A tyrosine on a helix, in a surface rich in acidic side chains, marked the site addressed by a nanobody on a DUF7674 domain-containing protein from Pseudomonadota. All structures and binding effects described here were predicted by computation, and none was measured at the bench.

Target sequence: MDAATEAAHRVVERLRAAFPEDAARADRRVADQGFDAGDAPYSWVEHFSQFTTDAIKGKDFVTAEKHLREVSAILAGGNEEIARCIDVAYVESLMWDIRDEKRKAEGWRLVPHNLRGLYVAMWGERSFMKGRP

Starting nanobody: QVQLQESGGGLVQPGGSLRLSCAASGFISGSRTMSWVRQAPGEGREWVSVITRGDRETYYVDSVKGRFTIARDNVKNTLYLLMDSLKSDDTAVYYCAKAFRLDSSFEFSYWGQGTQVTVSS

Modelled complex:
């Protein structure tokens, strides 16, 4: 198992420990894609990102903020490979399909500083980003 | 759910050209890292080419460098693989896929049904 795959599994294990119900949902999504258990940690994290995005869409800002705080903590305590996993599997997909500028701004206000850095590197600075964490 | 639909495959003679297309929908549109992957008969899947986030860089496996070009139209949400100077070794089913890593042949989030490319003399 290479270092990138090992790092992705560590992200999965941290999120599973913090959010067991969402983890069960992510497990079902990965299985529905046809992956064996443990074979798709990047896809797992990406599904988790969509649960955060769905929470924002549904105005469940409490859940969204809890997700974002935990991912931010994993990033802050992690190595370069953990950071790459979070960047390409979690941050890249976060809020991507939120078209409502007001809702997207509401989600953005929940996003911690270190995740904002990755997001801006991916998507550039946008008008909905006016505000502080 | 994300859907990817490949097209443009066919039968060509060595030295011929094809343009593969991949129509994307859902959250993978919008300049994500995407890859063309191929699978020859009796072999595993091999990544062929990658276009990175924001169309900043492109990469190719050595066997296709100088012959294949990956491109993307972000308005149409369509990924392309322009294949020139085709060889019999290029015969495979070609898939487009969302990639997590620049050189990621290990995990792809989504892929389509594939399109057959056959190069025969």
């Amino acid at each position: 198992m290479d270092a990138a795959t090992e790092a992705a599994h560590r992200v999965v294990e941290r999120l599973r420990a913090a959010f067991p119900e969402d983890a069960a949902r992510a497990d079902r999504r990965v299985a529905d894609q046809g992956f064996d258990a443990g074979d798709a940690p990047y896809s797992w994290v990406e599904h988790f990102s969509q649960f955060t995005t769905d929470a924002i869409k549904g105005k469940d800002f409490v859940t969204a903020e809890k997700h974002l705080r935990e991912v931010s903590a994993i990033l802050a305590g992690g190595n370069e490979e953990i950071a790459r996993c979070i960047d390409v599997a979690y941050v890249e997909s976060l809020m991507w399909d939120i078209r409502d500028e007001k809702r997207k701004a509401e989600g953005w206000r929940l996003v911690p500083h270190n995740l904002r850095g990755l997001y801006v590197a991916m998507w550039g600075e946008r008008s909905f980003m006016k505000g502080r964490p | 759910q994300v859907q990817l639909q490949e097209s443009g495959g066919g039968l060509v003679q060595p030295g011929g050209s094809l343009r593969l297309s991949c129509a994307a929908s859902g959250f993978i549109s919008g300049s994500r890292t995407m890859s063309w992957v191929r699978q020859a008969p009796g072999e595993g899947r091999e990544w062929v080419s990658v276009i990175t986030r924001g169309d900043r860089e492109t990469y190719y496996v050595d066997s296709v460098k100088g012959r294949f070009t990956i491109a993307r139209d972000n308005v149409k949400n369509t990924l392309y693989l322009l294949m020139d100077s085709l060889k019999s070794d290029d015969t495979a089913v070609y898939y487009c896929a969302k990639a997590f890593r620049l050189d990621s042949s290990f995990e792809f989030s989504y892929w389509g049904q594939g399109t057959q490319v056959t190069v025969s003399s």

Residues were numbered sequentially along each chain, not by an antibody scheme. In the starting model, the binder's Phe100, Arg101 and Glu107, all in CDR3, gathered around target Tyr42. CDR1 lay against target Trp96, and Arg53 in CDR2 paired with target Asp87 and Glu92.

Round 1 introduced I28L and S31I in CDR1, which together were predicted to stabilize the complex. Binder position 28 made no lasting contact in either form. Ser31 had only grazed target Met122, whereas Ile31 rested against Trp123, and this nonpolar contact may have outweighed those lost by binder Arg32 and Lys98. The variant became the current lead.

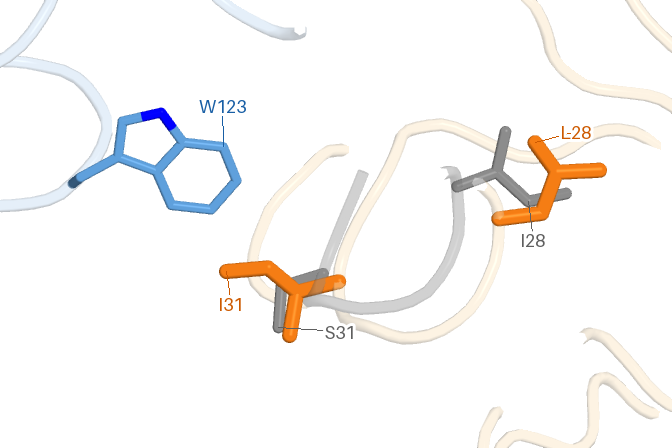
S31I and I28L are shown with target Trp123, with old side chains in gray, new ones in orange and the target in blue. The close-ups each come from a single predicted structure, whose polar contacts are dashed; the text follows the consensus of the predictions, so the two can differ.

In round 2, F27I and K98H were predicted to destabilize the complex greatly. Binder Phe27 had lain across target Glu46, Ser93 and Trp96, while Lys98 formed salt bridges with target Glu46 and Glu92. The variant could not be placed reliably and was dropped. Isoleucine lacks a flat ring, and the shorter, mostly neutral histidine was probably a poor partner for two carboxylates.

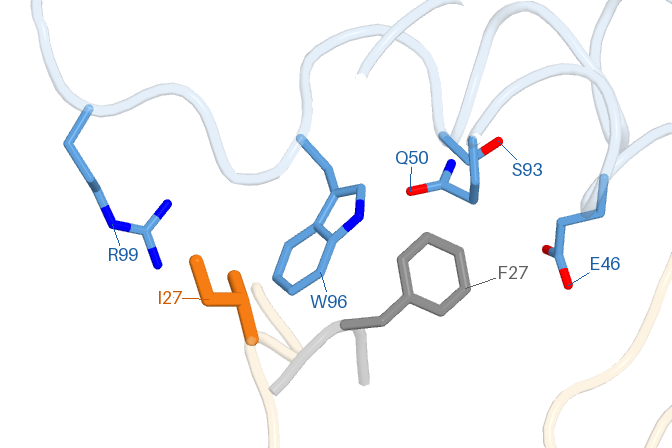
F27I is laid onto the earlier pose beside target Glu46, Gln50, Ser93, Trp96 and Arg99.

A99V and F108V, in round 3, were predicted to stabilize the complex and were carried forward. Neither CDR3 position contributed much directly: residue 99 had no steady target contact, and residue 108 only brushed target Phe35 after losing a faint touch on Ser43. Elsewhere, binder Arg101 gained contact with target Ala4, and binder Ser109 lost its hydrogen bond to Glu46. These contacts did not clearly explain the gain.

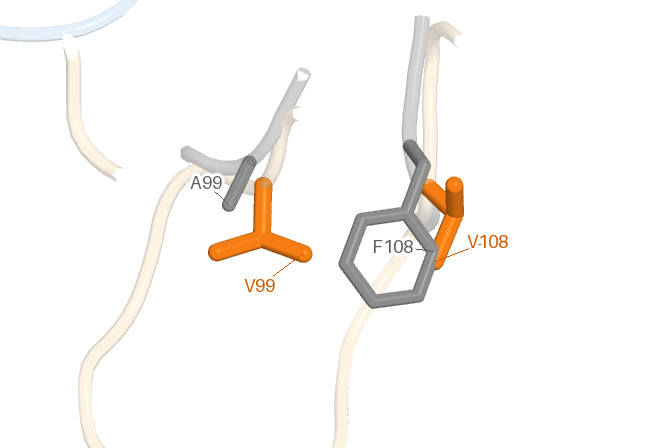
F108V and A99V are shown, with no target residue near enough to draw.

Round 4 paired I31P with S105G, and the prediction was a strongly destabilized complex. Binder Pro31 settled on target Trp123, which Ile31 by then touched only lightly, and Gly105 lost the serine's slight contact with target Asp2. The nanobody shifted, making some new contacts but pulling its Phe27 off target Ser93 and Trp96 and breaking its Arg32 salt bridge to Glu92. Proline restricts a backbone and glycine loosens it, so altered loop shapes were a plausible cause. Neither mutation was kept.

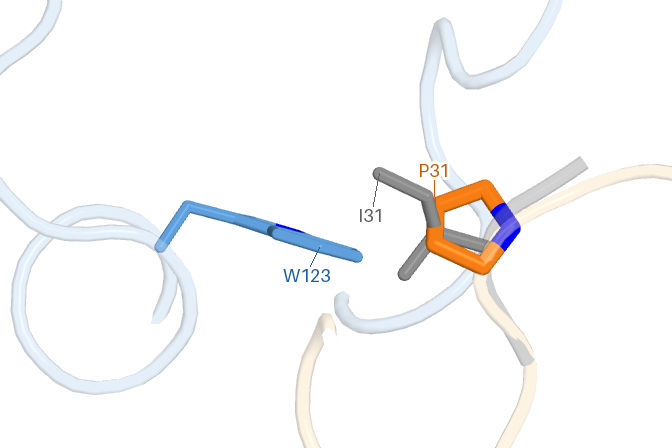
I31P is shown with target Trp123, the old binder laid onto the new pose.

For G26N and E107R, round 5 predicted severe destabilization. Binder Gly26 had merely skimmed target Trp96. Glu107, however, had nestled among target Phe35 and Ala40 through Ser43, hydrogen bonding to the backbone of Tyr42 and Ser43 and to the Ser43 side chain. Arginine cannot accept hydrogen bonds as a carboxylate does, which may explain why no dependable pose emerged. The current lead stood.

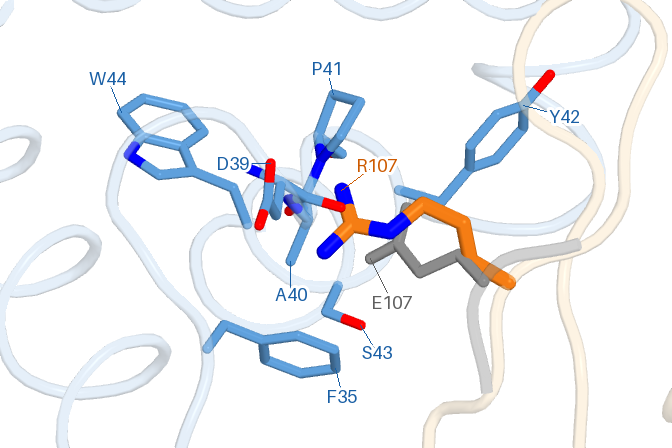
E107R is laid onto the earlier pose among target Phe35 and Asp39 through Trp44.

Round 6 tested D103Y with E107L, a combination expected to destabilize the complex heavily. Binder Asp103 had sat near the like-charged target Asp2, and in a shifted pose Tyr103 reached target Glu81 and Arg84. Leu107 retained only contact with target Tyr42 and none of the glutamate's hydrogen bonds. That loss probably outweighed any relief of repulsion, and the variant was set aside.

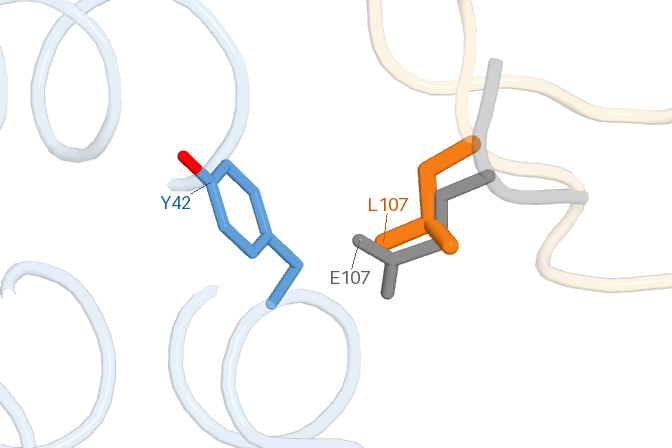
E107L is shown with target Tyr42, the old binder laid onto the new pose.

F100L and E107D followed in round 7 and were predicted to destabilize the complex sharply, leaving the current lead unchanged. Binder Phe100 had spanned target Tyr42, Ser43, Glu46, Val88 and Ala89, but the variant had no trustworthy pose. Leucine may have covered too little of that surface, and aspartate, one carbon shorter than glutamate, may have fallen short of the target backbone.

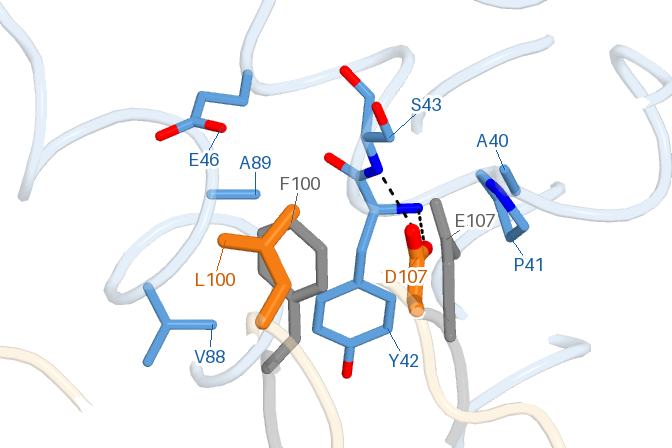
E107D and F100L are shown with target Ala40 through Ser43, Glu46, Val88 and Ala89.

In round 8, R32H and Y110F brought a large predicted destabilization and were discarded. Binder Arg32 had formed a salt bridge with target Glu92, while Tyr110 lay at the fringe of target Gln33 and Glu46. Loss of the positive charge seemed the likelier cause, although the mutations were not separated and the variant's placement was uncertain.

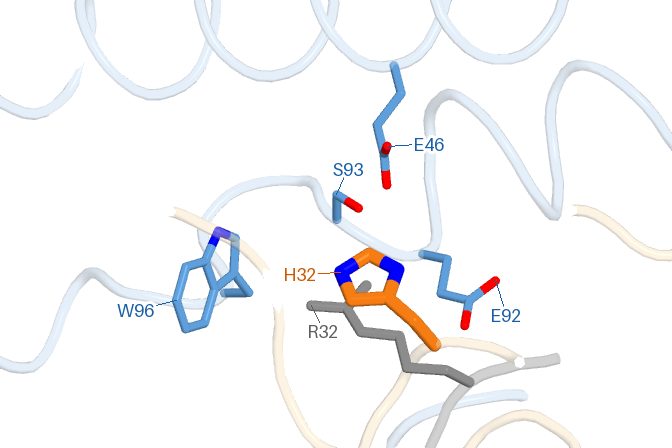
R32H is shown with target Glu46, Glu92, Ser93 and Trp96.

Round 9 combined T33S and S104R, which were predicted to stabilize the complex. Neither binder position had held a steady contact before. Ser33 now hydrogen bonded to target Glu92 through both backbone and side chain, and Arg104 formed a salt bridge with target Asp2. Binder Arg32 and Arg53 gave up their salt bridges to Glu92, though Arg32 gained a backbone hydrogen bond to it and engaged target Met122. Both new side chains suited acidic partners, so either could have helped. This variant became the current lead.

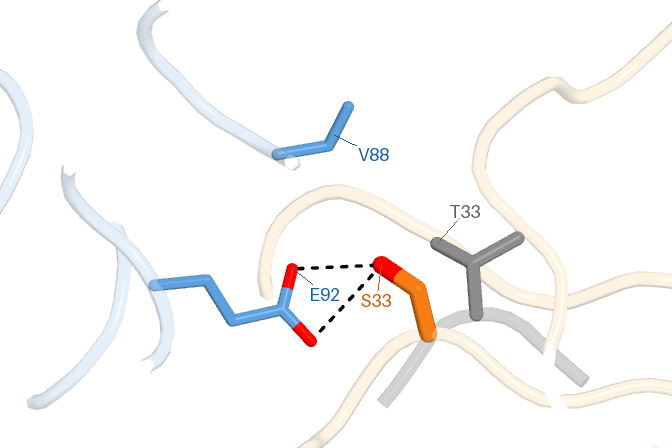
T33S is shown with target Val88 and Glu92.

S33P and R56A, in round 10, were predicted to destabilize the complex severely and were not retained. No reliable pose was found. Proline has neither the amide hydrogen nor the hydroxyl with which binder Ser33 could bond to target Glu92. This probably mattered more than shortening Arg56 in CDR2, which had scarcely reached target Ala121.

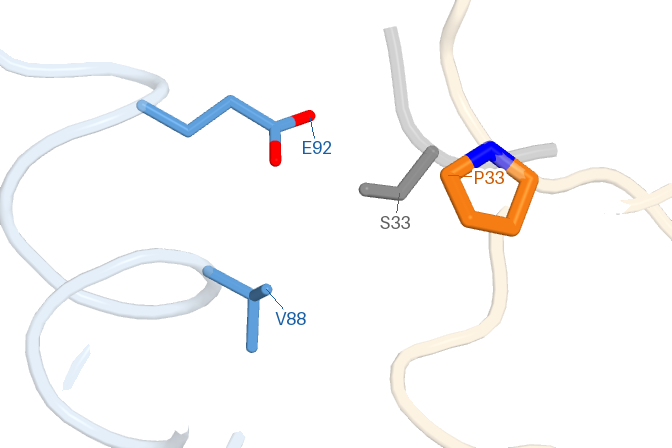
S33P is shown with target Val88 and Glu92.

Round 11 made R104S and F106W, and the complex was predicted to be far less stable. The reversion removed the binder charge that had paired with target Asp2. Binder Phe106 had no persistent target contact, so the larger tryptophan might have disturbed CDR3 itself, but without a credible pose this remained conjecture. The current lead was kept.

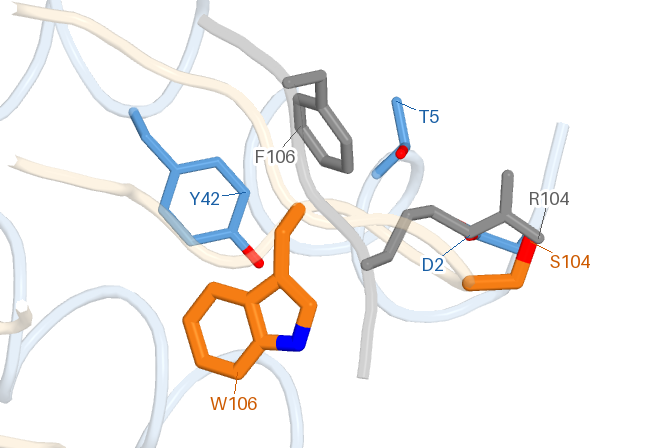
F106W and R104S are laid onto the earlier pose near target Asp2, Thr5 and Tyr42.

With G30V and E107M, round 12 gave a strong predicted destabilization, and the variant, which had no well-defined pose, was rejected. Binder Gly30 had lightly touched target Glu92, Ser93, Trp96 and Trp123, perhaps leaving little room for valine. Methionine approximates the length of binder Glu107 but lacks the carboxylate that had bonded to target Tyr42 and Ser43.

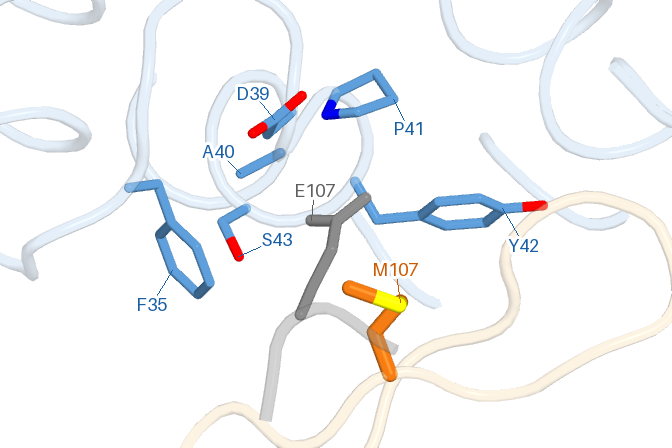
E107M is laid onto the earlier pose among target Phe35 and Asp39 through Ser43.

In round 13, F100Y and R101L were predicted to destabilize the complex greatly, and neither was adopted. Binder Arg101 had paired with target Asp2, hydrogen bonded to Thr5 and leaned on Ala4 and Tyr42, and leucine could offer only the nonpolar part of this. A hydroxyl on the binder's Phe100 ring might also have fitted poorly near target Val88 and Ala89. The model was too uncertain to distinguish these explanations.

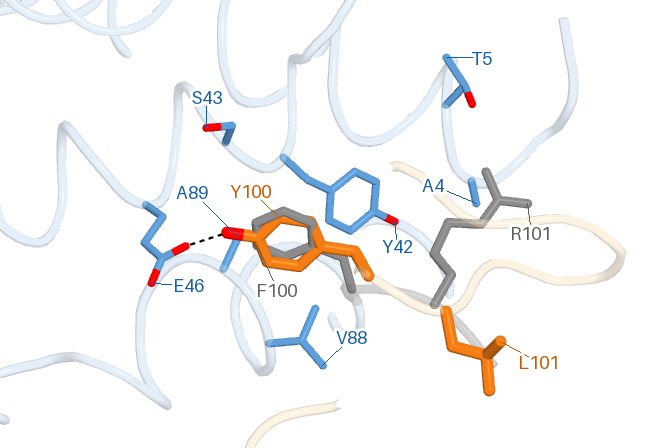
F100Y and R101L are shown with target Ala4, Thr5, Tyr42, Ser43, Glu46, Val88 and Ala89.

Round 14 introduced R32N and R101W, which were predicted to destabilize the complex. Binder Asn32 hydrogen bonded to target Glu92 but lacked the arginine's contacts with Met122 and Trp123. Binder Trp101 only grazed target Val88, in place of the network around Asp2. The pose moved, and binder Phe27 left target Glu46, Gln50 and Ser93. Removing two positive charges probably suited this acidic site poorly, and the current lead remained.

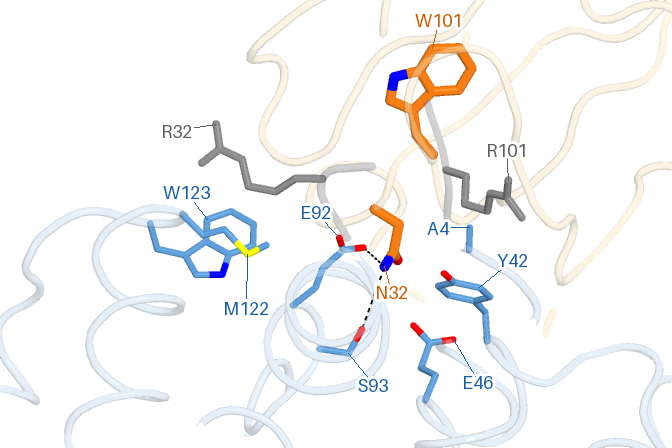
R32N and R101W are shown with target residues including Ala4, Tyr42, Glu92, Met122 and Trp123.

I31P and R104S, in round 15, were expected to destabilize the complex and were not taken forward. Binder Pro31 lay against target Met122 and Trp123, whereas Ile31 had made only glancing contacts, but Ser104 lost the salt bridge to target Asp2. Binder Arg32 also rearranged its contacts. Each mutation had appeared in an earlier unfavorable pair, which suggested a cost for both without isolating either.

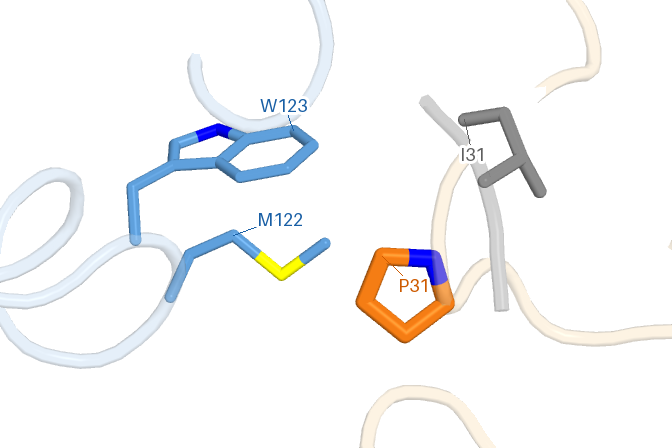
I31P is shown with target Met122 and Trp123, the old binder laid onto the new pose.

The best design overall came from round 9 and carried I28L, S31I, T33S, A99V, S104R and F108V. Its interface was modelled with confidence, and its complex was predicted to be far more stable than the starting one.

Final nanobody: QVQLQESGGGLVQPGGSLRLSCAASGFLSGIRSMSWVRQAPGEGREWVSVITRGDRETYYVDSVKGRFTIARDNVKNTLYLLMDSLKSDDTAVYYCAKVFRLDRSFEVSYWGQGTQVTVSS

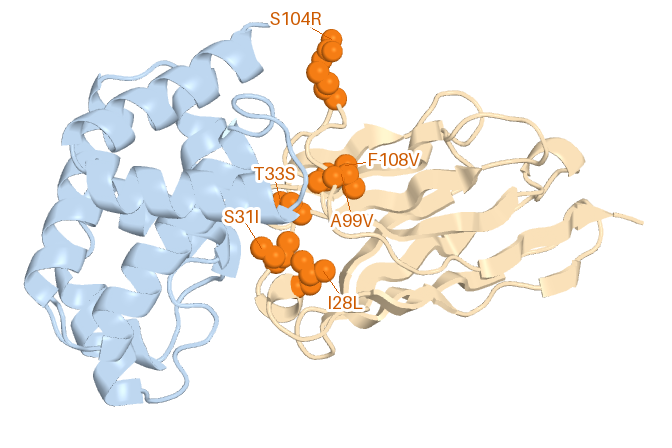
The whole final complex is shown with the target in pale blue, the binder in pale orange and side chains differing from the start as orange spheres.

The predictions favored a binder whose CDR3 surrounded target Tyr42, with phenylalanine at 100 reaching target Val88 and Ala89, glutamate at 107 bonding to the backbone of target Tyr42 and Ser43, and arginines at 101 and 104 facing target Asp2. Lysine at binder position 98 complemented target Glu46. In CDR1, they favored an aromatic ring at 27 against target Trp96, arginine at 32 beside target Met122 and Trp123, and a small hydrogen bond donor at 33 for target Glu92. Because mutations came in pairs, these preferences remained inferences. The variants predicted to bind less well were those that replaced binder Phe100 or Glu107, even conservatively, removed positive charges facing the acidic surface, or put proline at 31 or 33.